Designing a minibinder against a PhnB-like protein from Niabella

A glutamate on a loop stands out in the binding site of this target, a PhnB-like domain-containing protein from Niabella. It offers a negative charge and hydrogen-bond acceptors in a site that also holds methionines, leucines and tyrosines. The binder is a helical protein of 89 residues. All structures and binding effects here are computer predictions, not measurements.

Target sequence: MNRIKSYLTFNGNCREAMIFYRGCLGGELHFLTLAESAAGMQLPEYMGSYILQASLRASGIEIIATDIVPEEGWHCGNNIALLMECQSLNELLTVYRRLGKEGISYQRVVPAAGGNYIGTLKDKFGIRWMLHFDAQINGR

Starting binder sequence: SKSPEELEKARRMIRDLFRAAISMAENGASEWDVYRVTANAYAHLDEAPPLESDPEIQRAIREIERAFERRGFKSLKKLKERRAARLAQ

This is the structural model for those sequences.
């Protein structure tokens, strides 16, 4: 079965971002640093924290990330968002508040027709999110 | 439009990324991993045009070119061709 995962690129602050996402979403963080990839070599101290790959795994969520910018350069876009299907209204509200800290709220969490709740935001690292909860499917 | 302090910080990072890629190539890292770090160094260099002529960065560029050649890695030529095409636009 094919799967799509989130693959996020940061411009040098991947560790900070992924720690932030663990605080918002929970889960287990793993990092592969440049220092680990160049094992046996002495690198400048700041290189030891440079992230080649990070992963955050939580129930139903997987985010992969890196500090390796694309060869075309690093640019924030506005045409993609990560959609999180929340399992309760309380979860949606909690995650929305956490992700939105120091970010930009576009659509505050409001009820929609049919018992849906939707909120949208851009977090402080420039990642766009849509949070959705369907009370009719999940009994909320 | 980087400040002198910002340019110096970028210079150190770019230099050290090239040096890390050279070290990785010399210690048996895969072409993919060496390529990723090398491409990253170039991407940062493109955002700091005054540094293109920096002697230490140019020395590191020559060294990584030799490292790719010694390892038989072909991906650097393609990277540089794509880079040249982007800069011409």
């Amino acid at each position: 079965m094919n799967r799509i995962k989130s693959y996020l690129t940061f411009n040098g602050n991947c560790r900070e971002a992924m720690i932030f996402y663990r605080g918002c979403l929970g889960g287990e963080l793993h990092f592969l640093t440049l220092a680990e990839s160049a094992a046996g070599m002495q690198l400048p101290e700041y290189m030891g924290s440079y992230i080649l790959q990070a992963s955050l795994r939580a129930s139903g969520i997987e985010i992969i990330a890196t500090d390796i910018v694309p060869e075309e350069g690093w640019h924030c876009g506005n045409n993609i968002a990560l959609l999180m299907e929340c399992q309760s209204l309380n979860e949606l509200l909690t995650v929305y508040r956490r992700l939105g800290k120091e970010g930009i709220s576009y659509q505050r969490v409001v009820p929609a027709a049919g018992g849906n709740y939707i909120g949208t935001l851009k977090d402080k690292f420039g990642i766009r999110w849509m949070l959705h909860f369907d009370a009719q499917i999940n009994g909320r | 439009s980087k400040s002198p302090e910002e340019l110096e910080k970028a210079r150190r990072m770019i230099r050290d990324l090239f040096r890390a890629a050279i070290s990785m190539a010399e210690n048996g890292a895969s072409e993919w991993d060496v390529y990723r770090v090398t491409a990253n160094a170039y991407a940062h260099l493109d955002e700091a045009p005054p540094l293109e002529s920096d002697p230490e960065i140019q020395r590191a560029i020559r060294e990584i070119e030799r490292a790719f050649e010694r390892r038989g890695f072909k991906s650097l030529k393609k990277l540089k061709e794509r880079r040249a095409a982007r800069l011409a636009q």

The glutamate is target E71, held in the starting model by binder Y35 and A43 in helix 2 and L79, R82 and R86 in helix 5. Binder helix 1 lies along the target stretch from A38 to Y50. All mutations are in the binder, and each design is made from, and compared with, the best design so far.

What happens when R36M+E47V replaces charged residues in helix 2 with hydrophobic ones?

Result: Predicted affinity falls sharply. Binder R36 was only brushing target Y7, L52 and I68, and binder E47 grazed target G73, yet the mutant cannot be placed reliably on the target. Such light contacts do not explain so large a loss.

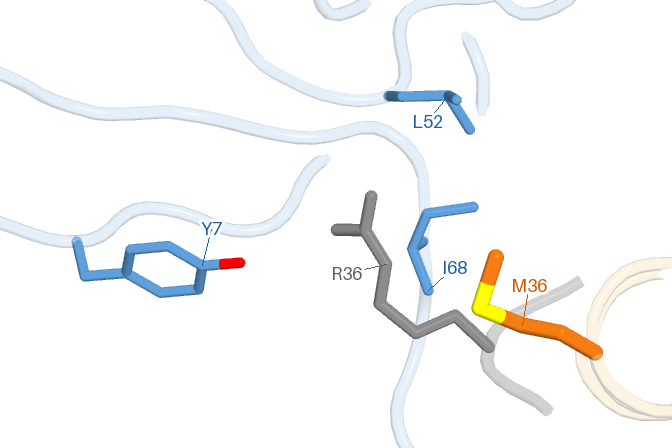
R36M near target Y7, L52 and I68, with the old side chain in gray, the new one in orange and target residues in blue. Each close-up shows one of several predicted models, with close polar atoms joined by dashes; the text follows the consensus of the predictions, so the two can differ.

How does the binder fare with R12K+R86D, in helices 1 and 5?

Result: It ranks worse, and its position becomes uncertain. Binder R12 made only glancing contact with target Y46, but binder R86 formed a salt bridge with target E71, hydrogen-bonded to its backbone and rested against E72. Aspartate would face these glutamates with a like charge, making R86D the likelier cause.

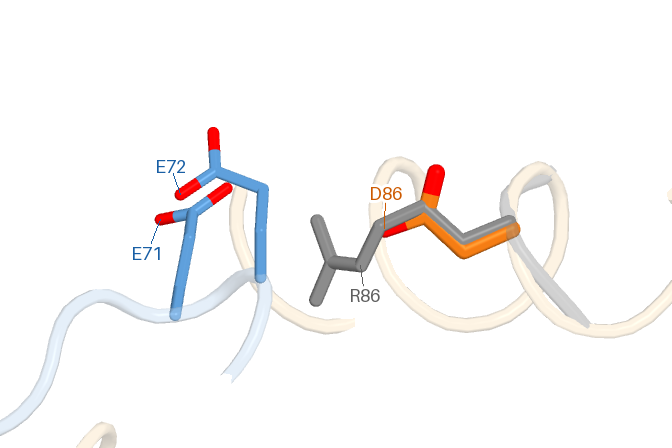
R86D, overlaid on the earlier pose, with target E71 and E72.

What does M24H+Y35W do, with a new ring in each of the first two helices?

Result: Predicted affinity is much lower. Binder M24 lay against target A38, and binder Y35 hydrogen-bonded to target E71. No dependable complex emerges for the mutant. Histidine is more polar than methionine and tryptophan lacks tyrosine's hydroxyl, so either could be responsible.

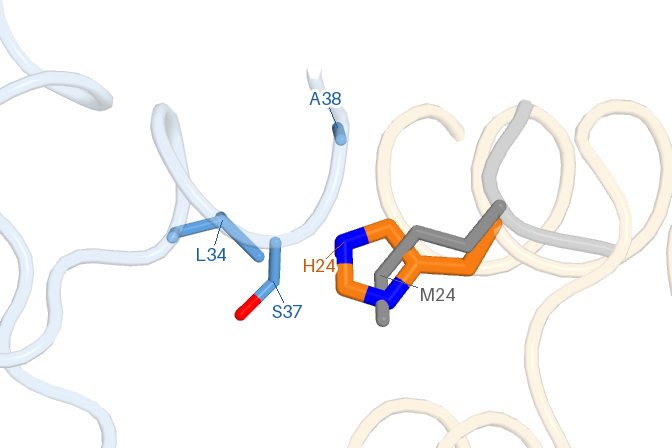
M24H, overlaid on the earlier pose, with target L34, S37 and A38.

What follows from D16M+N40K, which removes an acid from helix 1 and adds a base to helix 2?

Result: The design ranks far worse, with no clear bound arrangement. Binder D16 touched target P44 and hydrogen-bonded to Y46. Binder N40 touched target I68 and hydrogen-bonded to Y50 and the V69 backbone. Longer side chains probably cannot reproduce these close polar contacts.

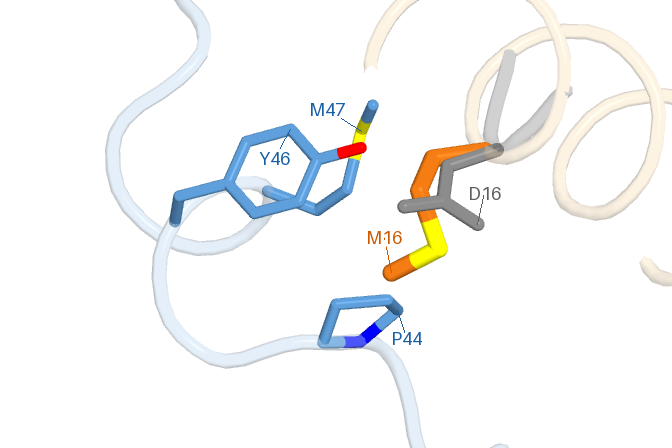
D16M, overlaid on the earlier pose, with target P44, Y46 and M47.

How does the site respond to larger hydrophobic side chains in helices 1 and 2, M24W+V37I?

Result: Predicted affinity is about the same, and the mutations are not kept. Where binder M24 met target A38, tryptophan also reaches L34, S37, M41 and L52. Binder position 37 stays in light contact, exchanging target L34 for I68 while still grazing L52. Binder M13 gains contact with target Y50, but binder D16 loses its hydrogen bond to target Y46, which may offset the extra packing.

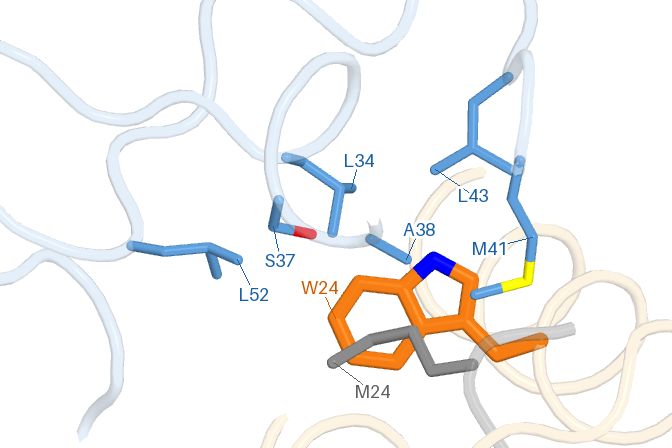
M24W among target L34, S37, A38, M41, L43 and L52.

What about R36E+L79R, which reverses a charge in helix 2 and adds one in helix 5?

Result: Predicted affinity falls steeply, and the binder's placement is unresolved. Binder L79 leaned on target E71, and arginine might seem a natural partner for that acid. It could, however, crowd binder R82 and R86, while glutamate at 36 may be poorly suited to the neighborhood of target L52 and I68.

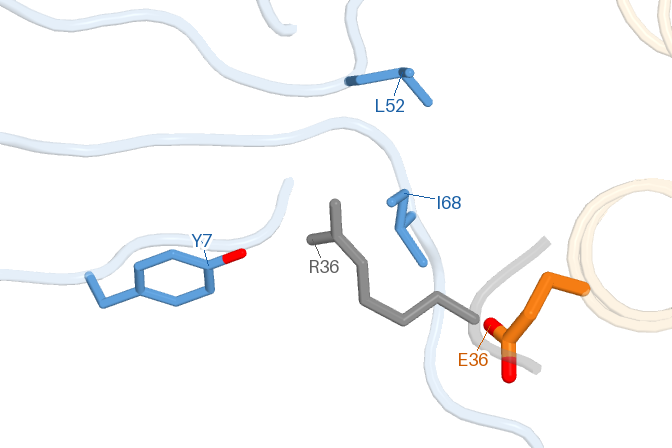
R36E beside target Y7, L52 and I68.

Where does H44R+A60L, in helices 2 and 4, leave the binder?

Result: It ranks far better and becomes the best design so far, so both mutations carry forward. Binder H44 rested on target V69. Arginine keeps that contact and extends to a hydrogen bond with target N11. Elsewhere, binder M13, R19 and R36 settle against target Y50, M41 and I68, respectively. Position 60 has no lasting target contact before or after. The longer donor at 44 is a plausible cause, though leucine could help by stabilizing the binder's fold.

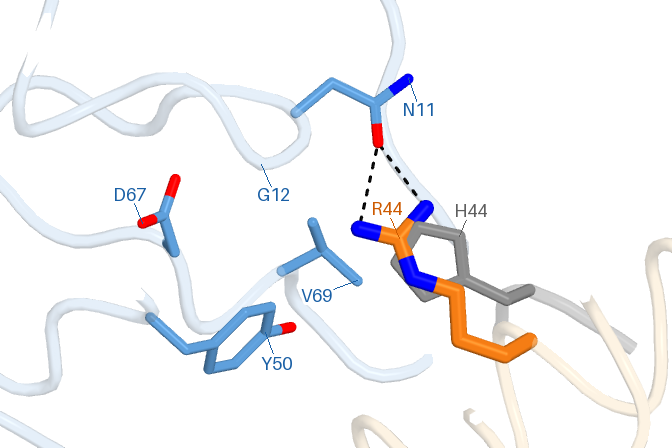
H44R with target N11, G12, Y50, D67 and V69.

What is the effect of R19K+M24R, both in helix 1?

Result: Predicted affinity is far lower, and the modelled complex is unreliable. Binder R19 lay along target M41, and binder M24 covered target S37 and A38. A charge at 24 may not suit that largely nonpolar patch, and lysine may cover M41 less well.

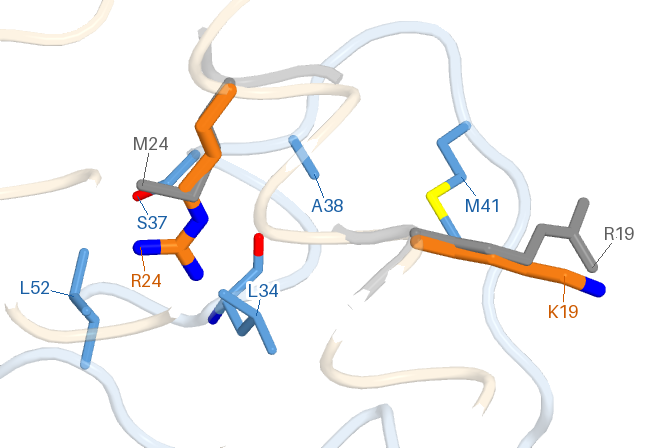
R19K+M24R, overlaid on the earlier pose, with target L34, S37, A38, M41 and L52.

What comes of M13A+F68Y, which shortens a side chain in helix 1 and adds a hydroxyl in helix 4?

Result: This design ranks much worse. Binder M13 sat against target Y50 and made a backbone hydrogen bond to Y46, whereas alanine only skims target Y46 and M47. Binder V37 and R44 also lose their packing against target L34 and V69, and binder N40 loses its hydrogen bond to target Y50. Neither residue at 68 holds a target contact, so the missing bulk at 13 is the more direct explanation.

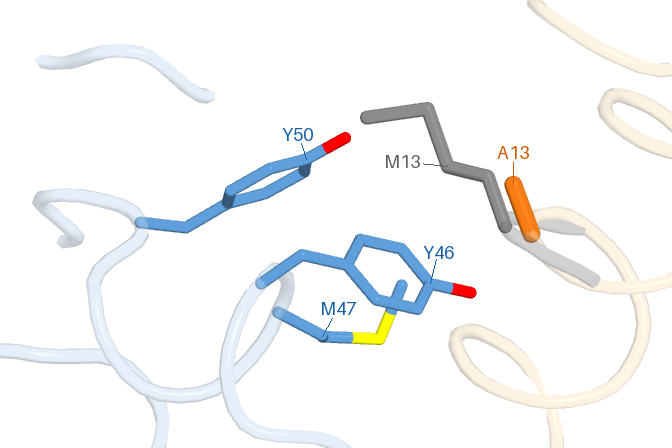
M13A beside target Y46, M47 and Y50.

And if position 13 takes a charge while helix 5 takes a leucine isomer, in M13R+L79I?

Result: Predicted affinity falls a long way, leaving no trustworthy placement. Arginine may be a poor substitute for methionine against target Y50. Isoleucine, which branches closer to the backbone, could also disturb the fit that binder L79 had with target E71.

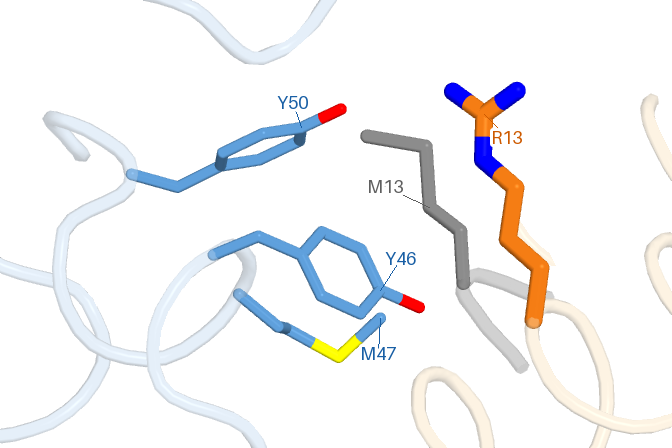
M13R beside target Y46, M47 and Y50.

How does M13I+R36Y compare, with a branched residue in helix 1 and an aromatic one in helix 2?

Result: It ranks far worse, and its contacts cannot be assigned with confidence. Binder R36 had stretched across target L52 and I68, a path that a rigid ring may be unable to follow. Isoleucine keeps position 13 hydrophobic, but its shape may not suit target Y50.

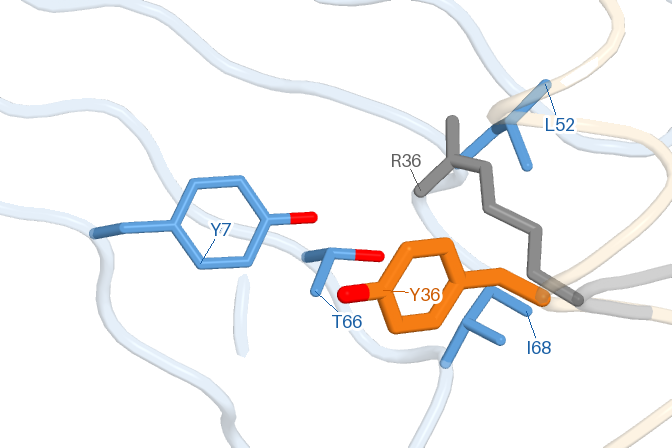
R36Y with target Y7, L52, T66 and I68.

What do the neighboring helix 2 mutations A43S+R44K do?

Result: Predicted affinity is essentially unchanged, and the best design so far stays. Serine contacts target E71 as alanine did. Lysine keeps the hydrogen bond to target N11 but gives up the packing on V69, suggesting that a long, positive donor is what counts at binder position 44.

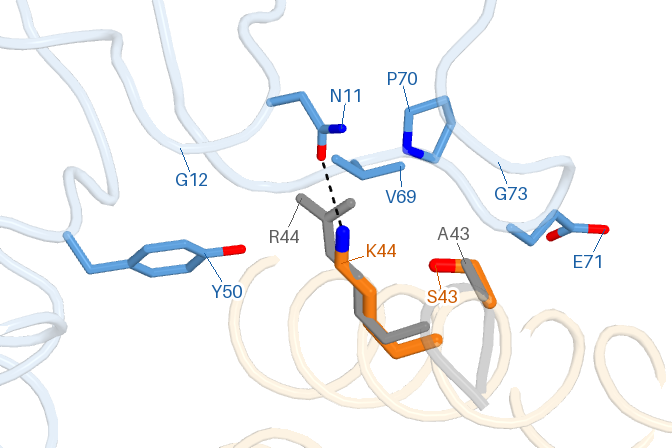
A43S+R44K with target residues including N11, V69 and E71.

What happens with L17D+N40Y, an acid in helix 1 and a ring in helix 2?

Result: Predicted affinity is much lower, with no convincing bound model. Binder L17 nestled against target M47 and Y50, where burying aspartate would probably be costly. Tyrosine may also be too large for the space where binder N40 bonded to target Y50 and the V69 backbone.

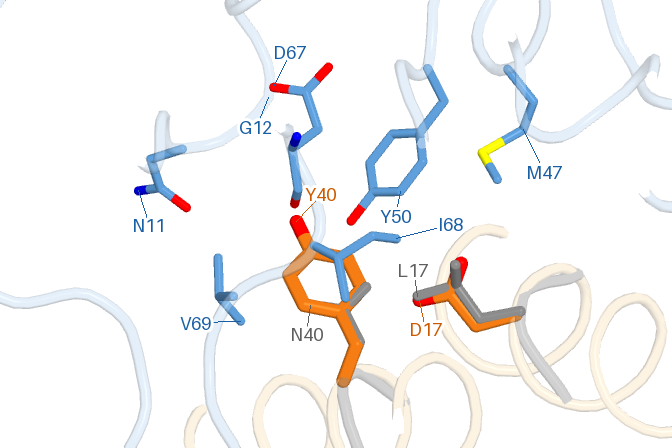
L17D+N40Y, overlaid on the earlier pose, with target residues including M47, Y50, I68 and V69.

How does A20G+V37E, in helices 1 and 2, turn out?

Result: The design ranks far worse, and its position on the target is in doubt. Binder A20 and V37 both pressed against target L34. Glycine removes a methyl group and tends to loosen helices, while glutamate brings charge to a hydrophobic contact. Either could undo this patch.

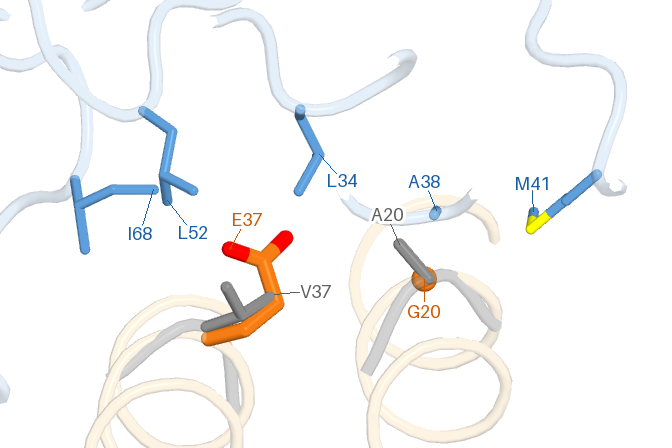
A20G+V37E, overlaid on the earlier pose, with target L34, A38, M41, L52 and I68.

What does M13L+N40S bring to those same helices?

Result: Predicted affinity rises, and this becomes the best design so far. Binder L13 lacks the backbone hydrogen bond to target Y46 but contacts M47 as well as Y50, while binder L17 lets go of target M47. Binder S40 drops the hydrogen bond to target Y50, keeps the one to the V69 backbone and fits against I68 and V69. A helix-friendly leucine and a compact polar residue may fit more snugly, though their effects cannot be separated.

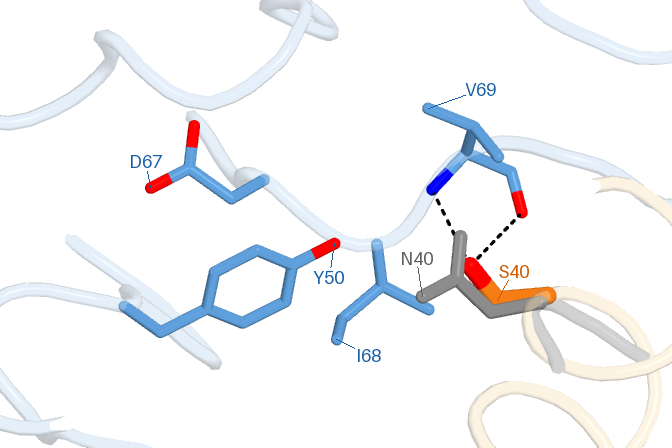
N40S with target Y50, D67, I68 and V69.

What if helices 1 and 2 become more hydrophobic through S23L+R36V?

Result: Predicted affinity falls sharply, and the binder shifts on the target. Binder R36 had hydrogen-bonded to target Y7 and covered L52 and I68, but valine only grazes I68. Binder position 23 moves from target M41 to L43 and P44. Binder N27 gains target M41, and binder R44 and E47 bond to the backbones of target D67 and W74. However, binder R12 and D16 lose their hydrogen bonds to target Y46, and D16 leaves target P44. The new contacts apparently do not make up for the old.

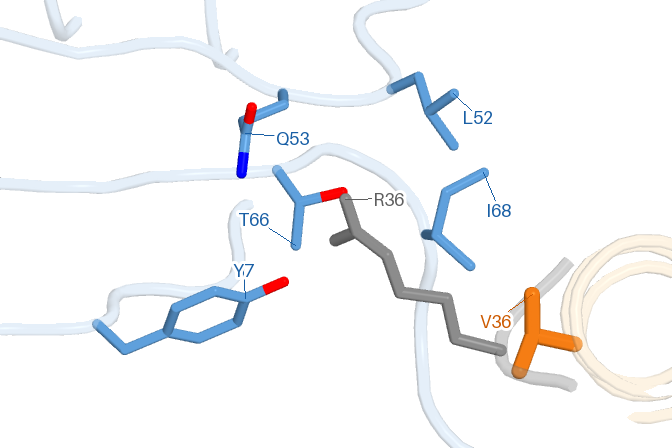
R36V with target Y7, L52, Q53, T66 and I68.

The best design overall carries M13L+N40S+H44R+A60L. It ranks far better than the start, and its interface is predicted with confidence.

Final binder sequence: SKSPEELEKARRLIRDLFRAAISMAENGASEWDVYRVTASAYARLDEAPPLESDPEIQRLIREIERAFERRGFKSLKKLKERRAARLAQ

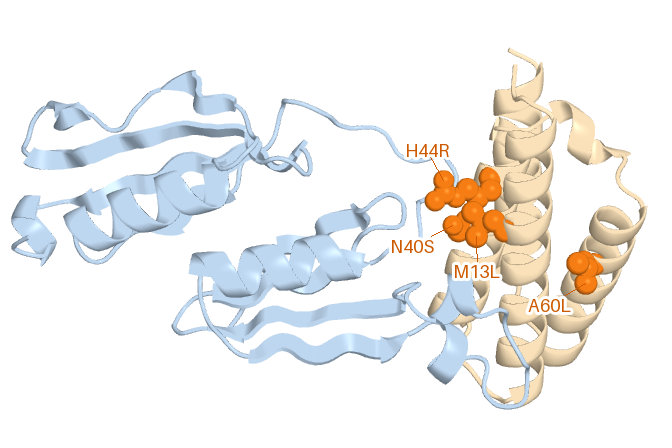
The whole final complex, with the target in pale blue, the binder in pale orange and side chains that differ from the start as orange spheres.

The predictions favor a binder that surrounds target E71, using R82 and R86 for salt bridges, Y35 for a hydrogen bond, and A39, A43 and L79 for packing. Along helix 2 they favor arginine at 36 against target Y7, L52 and I68, a small polar residue at 40 for the target V69 backbone, and arginine or lysine at 44 to reach target N11. In helix 1 they favor leucines at 13 and 17 against target Y50, aspartate at 16 for target Y46, and methionine or tryptophan at 24 over target S37 and A38. Small nonpolar residues at binder positions 20 and 37 cover target L34.

Because the mutations came in pairs, the cautions are inferences. The predictions disfavor replacing binder R36, placing an acid at 86, putting charge at 13, 17, 24 or 37, trimming 13 to alanine, and fitting a long or bulky side chain at 40.